# Fitting a nanobody to a ferredoxin-type domain

How can a binder cover an oily patch without stranding the polar groups around it? That is the problem at this site on a 4Fe-4S ferredoxin-type domain-containing protein from TACK group archaea. Hydrophobic side chains lie among loops that present backbone groups and positive charges. Every structure and outcome here is computed, and none is measured.

Target sequence: MAPAGVCWKPSTEFLTGDWKTYKPVRDLEKCTRCLLCVLFCPDGAIHWKSERGDIEFDYNFCKGCGICANECPTKAIEMKLE

Starting nanobody: QVQLQESGGGLVQPGGSLRLSCAASGSTSGILVEGWYRQDPGKGRELVALIGISGPTRYAGSVKGRFTISRDNAKNTVYLEMSSLKPEDTAVYYCNAASLISPHRLRMFWGQGTQVTVSS

Computed backbone of the complex, before any changes:
Amino acid sequence: MAPAGVCWKPSTEFLTGDWKTYKPVRDLEKCTRCLLCVLFCPDGAIHWKSERGDIEFDYNFCKGCGICANECPTKAIEMKLE
Amino acid sequence: QVQLQESGGGLVQPGGSLRLSCAASGSTSGILVEGWYRQDPGKGRELVALIGISGPTRYAGSVKGRFTISRDNAKNTVYLEMSSLKPEDTAVYYCNAASLISPHRLRMFWGQGTQVTVSS
Repeated sequence: MAPAGVCWKPSTEFLTGDWKTYKPVRDLEKCTRCLLCVLFCPDGAIHWKSERGDIEFDYNFCKGCGICANECPTKAIEMKLE
Repeated sequence: QVQLQESGGGLVQPGGSLRLSCAASGSTSGILVEGWYRQDPGKGRELVALIGISGPTRYAGSVKGRFTISRDNAKNTVYLEMSSLKPEDTAVYYCNAASLISPHRLRMFWGQGTQVTVSS
């Protein structure tokens, strides 16, 4: 997570030559599918997919902020470095 | 320990309005999020709207600007105000609540559903 006013600044992040971000990964046995993470995701990156009956993360929109992991009532979401 | 009772469904003409109600009873103090889903026969349940205990809301794109979810905490009741109804809104609508039953244990509760039919 980036602190306020210091988000993904290029000079700080270019030292490695590659971008790395944290991605939310869900433990399917702990997840109750309550959709609280859908409510709180500021990027709108978490969706209910009716055809699968489950939650899907859209990593193209996810900025890796970790709110979903912090707020999950059953601790079913872990942030992992890509 | 949470019981949910939907009401307000019925037959309405296109362009019409309905208000669905979901009254919660039992051990309601642990509820964190409530929502409305809808389902056509033979298909999965589609999310319509969510409301969190602290107030944030989220809507399916197909209903944004036409539907409003709200909560009356004094009555333990969640509403879905539906306007500009279309035939594709026809479905059984289900109320859902997710409630803490202990620290880090959450249980989902569902109502029995109420039919909404939009037909000329």

Numbering runs sequentially along each chain, not by an antibody scheme. Substitutions are always in the nanobody, and each variant is made from and compared with the incumbent, the best design so far.

## 1. H104L and M108N

In CDR3, H104 grazes target P73, T74 and K75, while M108 packs against target R33 and C34. What do leucine and asparagine do there?

Prediction: The variant is a better predicted binder and becomes the incumbent. L104 rests on T74 and K75, and N108 hydrogen-bonds to the backbone of target T32, although nanobody V33 leaves C34. Closer packing, the new bond or both may explain the gain.

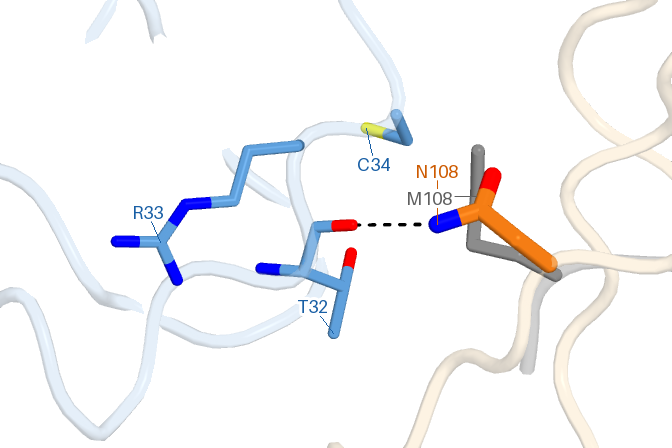
M108N beside target T32, R33 and C34, with the old side chain gray, the new one orange and the target blue. Throughout, dashed lines are the polar contacts of just the one model drawn; the discussion ignores those that don't recur across predictions.

## 2. R58Y and N108Q

R58 in CDR2 hydrogen-bonds to the backbone of target V38, L39 and C41, and N108 to that of target T32. How do tyrosine and a longer amide compare?

Prediction: This is a far poorer predicted binder. Y58 packs on V38 without arginine's bonds, Q108 bonds to the target backbone at T32 and R33, and L104 leaves K75. Either substitution could be responsible.

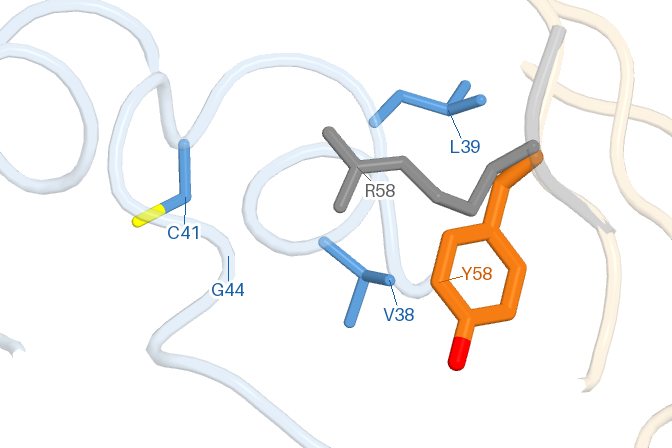
R58Y near target V38, L39 and C41.

## 3. R58Y and L100Y

What if tyrosine replaces both R58, with its backbone bonds, and CDR3's L100, which only brushes target P73?

Prediction: The result is a better predicted binder, and both tyrosines are kept. Y58 lies against target V38 and Y100 against P73, while L104 leaves K75. Aromatic rings pair well with proline, which may help. Arginine's bonds appear dispensable here, casting suspicion on N108Q in variant 2.

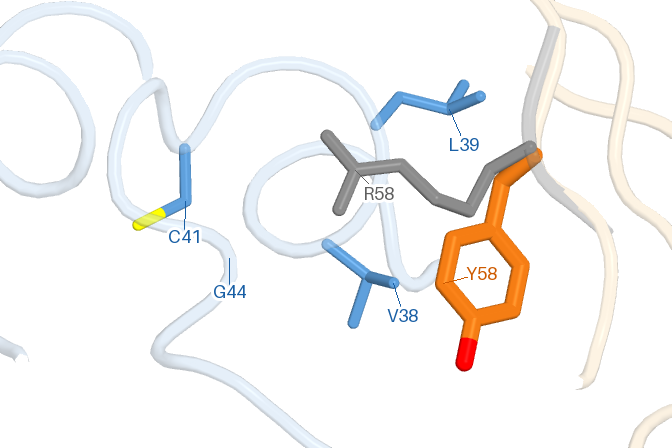
R58Y alongside target V38, L39 and C41.

## 4. L32F and N108Q

Nanobody L32 in CDR1 packs against target L36 and P73, and N108 bonds to target T32. Is there room to enlarge both?

Prediction: A much poorer predicted binder results. F32 adds target C34 and Q108 adds target R33, but the pose shifts and nanobody L106 loses target T32 and C34. The extra bulk may displace existing packing.

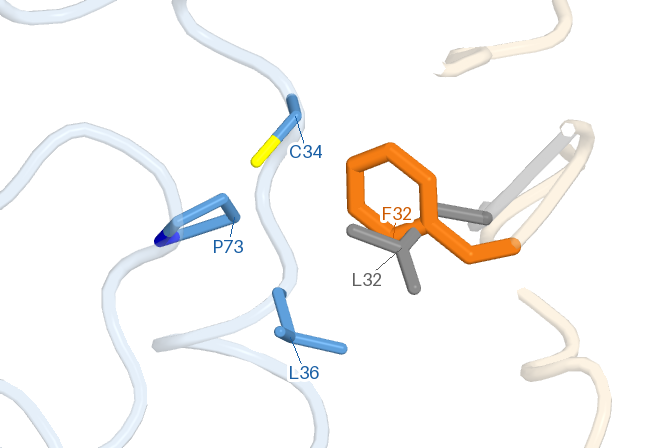
L32F with target C34, L36 and P73.

## 5. Y58L and N108D

Y58 leans on target V38, and N108 bonds to the target's T32 backbone. Can leucine and aspartate take over?

Prediction: The variant is a far poorer predicted binder, with no reliable pose. Aspartate's charged side chain cannot donate a hydrogen bond as asparagine does, and leucine offers less surface than tyrosine. Either might matter.

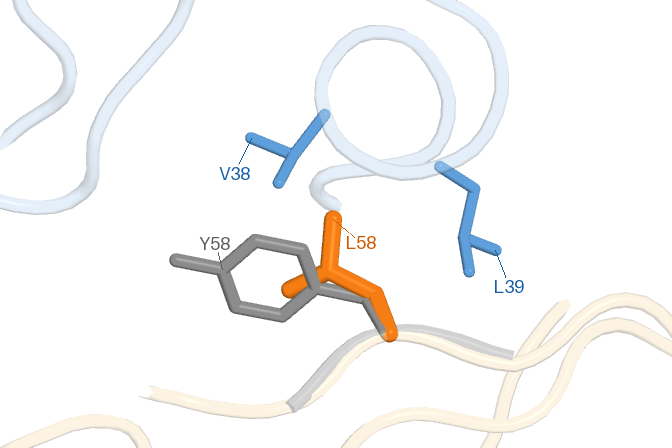
Y58L near target V38 and L39, overlaid on the incumbent's pose.

## 6. L32F and Y58S

What happens when nanobody L32, against target L36 and P73, grows while Y58, against target V38, shrinks?

Prediction: The model cannot place this much poorer predicted binder with confidence. Phenylalanine may crowd the contact, and serine probably leaves V38 uncovered.

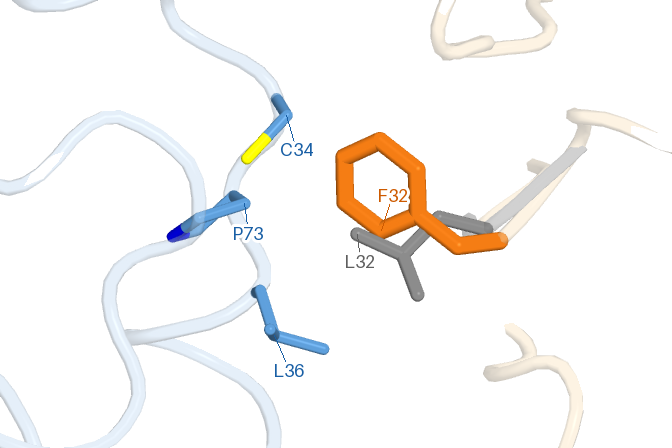
L32F by target C34, L36 and P73, overlaid on the incumbent's pose.

## 7. L50H and N108L

Nanobody L50 in CDR2 sits against target L35, V38 and L39, while N108 bonds to target T32. What if the first turns polar and the second nonpolar?

Prediction: This makes a far poorer predicted binder whose placement is uncertain. Histidine may suit that oily cluster badly, and leucine's side chain cannot form hydrogen bonds.

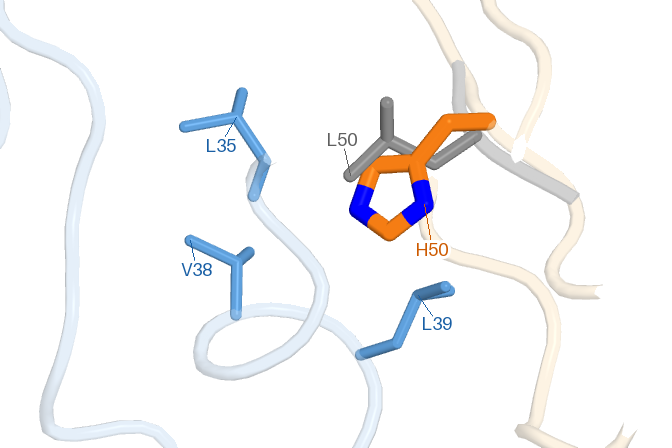
L50H among target L35, V38 and L39, overlaid on the incumbent's pose.

## 8. V33M and I51Y

Nanobody V33 in CDR1 now packs on target L36 and L39, and I51 in CDR2 skims L39. How do larger side chains fare?

Prediction: They give a much poorer predicted binder and no dependable pose. Crowding or a disturbed loop is plausible, but there are no trustworthy contacts to say which.

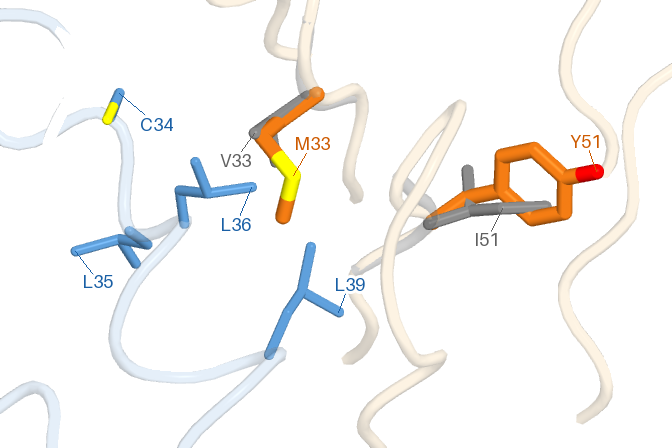
V33M and I51Y near target L36 and L39, overlaid on the incumbent's pose.

## 9. P56K and Y100G

P56 in CDR2 meets target F40, and Y100 meets target P73. What follows from putting lysine and glycine in their places?

Prediction: The variant is a far poorer predicted binder, without a settled pose. Two ring-to-ring pairings are removed, and both loops may become more flexible.

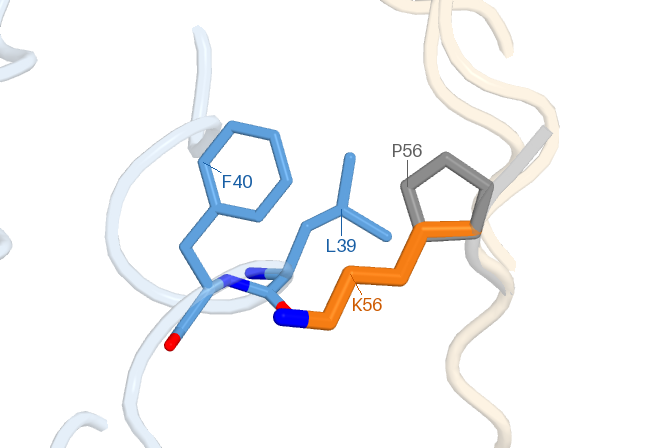
P56K by target L39 and F40, overlaid on the incumbent's pose.

## 10. V33P and N108K

Can proline stand in for nanobody V33, against target L36 and L39, and lysine for N108, bonded to target T32?

Prediction: No convincing complex emerges, and this is a much poorer predicted binder. Proline may distort CDR1, while lysine would bring positive charge near target R33.

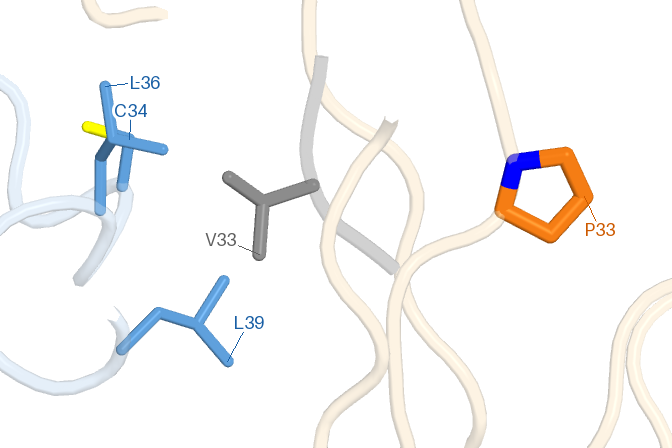
V33P near target C34, L36 and L39, overlaid on the incumbent's pose.

## 11. L32P and L104I

Nanobody L32 packs on target L36 and P73, while L104 now only grazes target P73, T74 and K75. What do proline and isoleucine change?

Prediction: The pair yields a far poorer predicted binder. P32 scarcely reaches L36, and I104 has no consistent contact. Both substitutions restrict the backbone, so altered loop shapes may contribute.

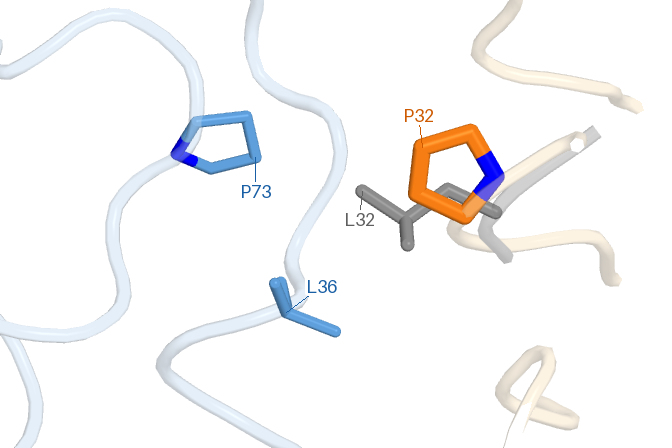
L32P with target L36 and P73.

## 12. L32K and L50V

Nanobody L32 touches target L36 and P73, and nanobody L50 spans target L35, V38 and L39. How does the interface respond to lysine and valine?

Prediction: This too is a much poorer predicted binder. K32 just brushes L36, and V50 misses V38. P56 gains target L39, L104 regains K75 and Y58 bonds to the target's W48 backbone. However, framework Y37 and R45 lose W48, and L106 loses target T32. The new contacts apparently cannot offset the losses.

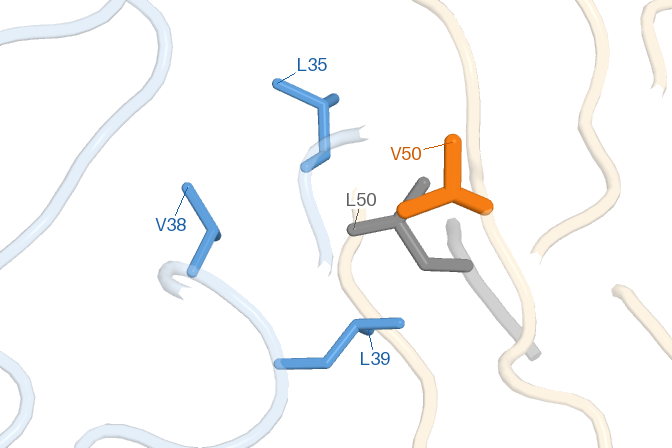
L50V with target L35, V38 and L39.

## 13. L32V and S102G

What comes of trimming both nanobody L32, which packs on target L36 and P73, and CDR3's S102, which has no lasting contact?

Prediction: A better predicted binder emerges and becomes the incumbent. V32 only grazes L36 and P73, and G102 makes no steady contact. Nanobody V33 moves from target L36 and L39 to C34, while P56 gains L39. The contacts do not clearly explain the gain; valine may ease crowding, or glycine may relax CDR3.

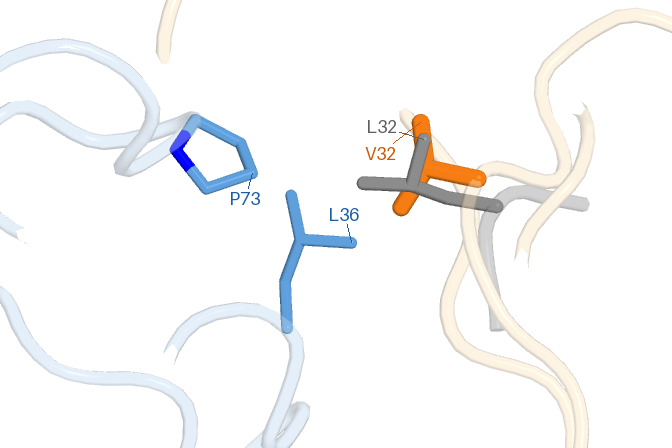
L32V beside target L36 and P73.

## 14. Y58K and L104V

Y58 rests on target V38, and L104 skims target P73, T74 and K75. Will lysine and valine serve?

Prediction: The variant is a far poorer predicted binder. K58 still packs on V38, and V104 brushes only P73 and T74. Target L39 passes from P56 to nanobody V33. These modest changes explain little, though a flexible lysine may cover V38 less well than a ring.

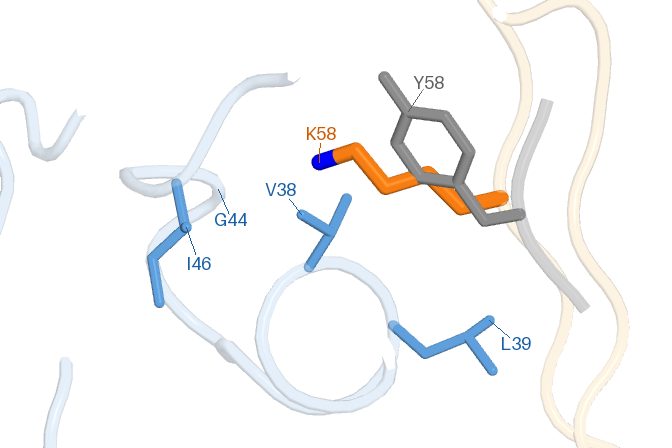
Y58K near target V38, L39 and I46.

## 15. Y100L and L104H

Y100 packs on target P73, and L104 lightly touches the target's P73–K75 loop. What does restoring both starting residues do?

Prediction: It gives a poorer predicted binder. H104 bonds to the P73 backbone and packs on K75, but L100 hardly reaches P73. Together with variant 3, this suggests that tyrosine's packing is valuable, though neither variant isolates it.

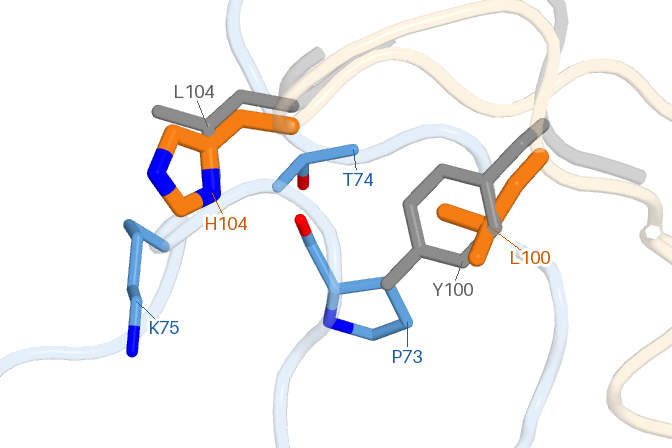
L104H and Y100L with target P73, T74 and K75.

## 16. Y58F and L106H

Y58 contacts target V38, while L106 in CDR3 bridges target T32, C34 and P73. What about phenylalanine and histidine?

Prediction: The outcome is a much poorer predicted binder with no trustworthy pose. Phenylalanine keeps the ring, so polar histidine is the likelier cause, although the missing hydroxyl could matter.

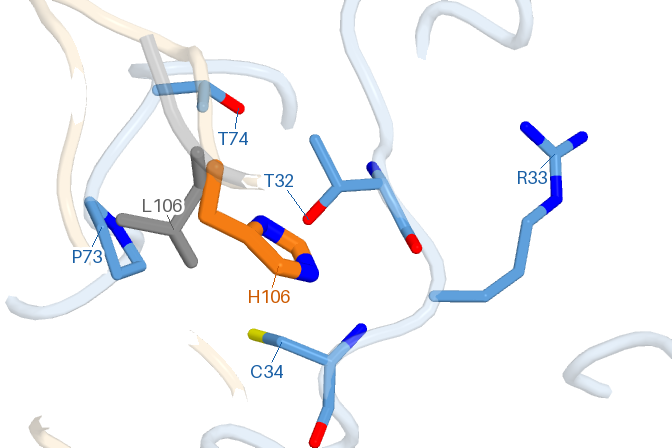
L106H near target T32, C34 and P73, overlaid on the incumbent's pose.

## 17. L50T and L106R

Nanobody L50 covers target L35, V38 and L39, and L106 covers target T32, C34 and P73. Can threonine and arginine fill these roles?

Prediction: This far poorer predicted binder cannot be confidently positioned. Both substitutions put polar groups where leucine was packed, probably at a cost in shedding water.

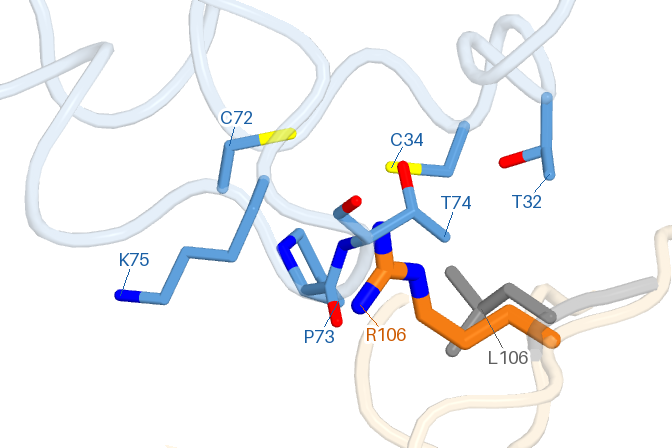
L106R by target T32, C34 and P73, overlaid on the incumbent's pose.

## 18. L106R and N108S

L106 lies against target T32, C34 and P73, and N108 bonds to the T32 backbone. How do arginine and serine perform together?

Prediction: The variant is a much poorer predicted binder, and its pose is unresolved. Arginine may be too long and charged for this spot, and serine too short to make the bond.

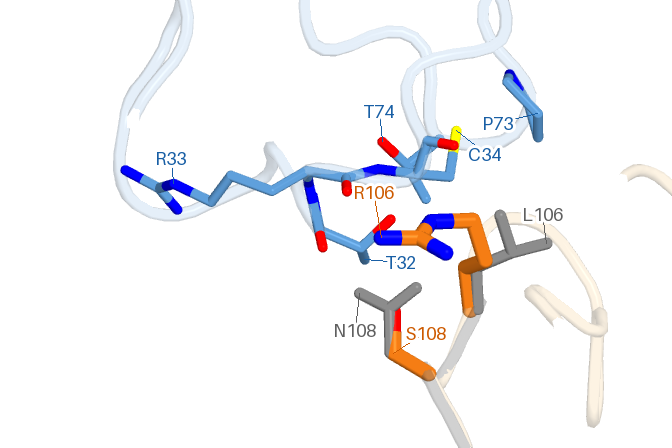
L106R near target T32, R33 and C34, overlaid on the incumbent's pose.

## What does this target want from a binder?

Variant 13 is the best overall, carrying L32V, R58Y, L100Y, S102G, H104L and M108N. It is a far better predicted binder than the start, with moderate confidence in the modelled interface.

Final nanobody: QVQLQESGGGLVQPGGSLRLSCAASGSTSGIVVEGWYRQDPGKGRELVALIGISGPTYYAGSVKGRFTISRDNAKNTVYLEMSSLKPEDTAVYYCNAASYIGPLRLRNFWGQGTQVTVSS

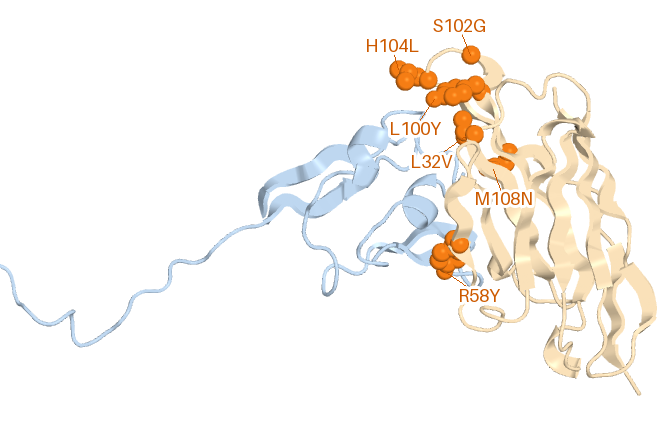
The final complex, with the target pale blue, the nanobody pale orange and changed side chains as orange spheres.

The predictions favor hydrophobic cover for the target's L35–F40 stretch: nanobody L50 on L35, V38 and L39, P56 on L39 and F40, and Y58 on V38. Framework Y37 and L47 pack on target L35 and W48, and R45 adds a backbone hydrogen bond to W48.

At the target's loops, they favor small nonpolar nanobody residues V33 and A98 against C34, tyrosine at 100 against P73, and leucine at 106 across T32, C34 and P73. Position 108 appears to need a short, neutral amide for the target's T32 backbone. Valine at 32, glycine at 102 and leucine at 104 accompany gains while touching the target little or not at all in the final model.

The predictions disfavor polar or charged replacements for nanobody L50 and L106, added bulk at its positions 32 and 33, and longer or charged replacements for N108. Because the substitutions come in pairs, each preference is an inference, and an added hydrogen bond does not by itself ensure a better predicted binder.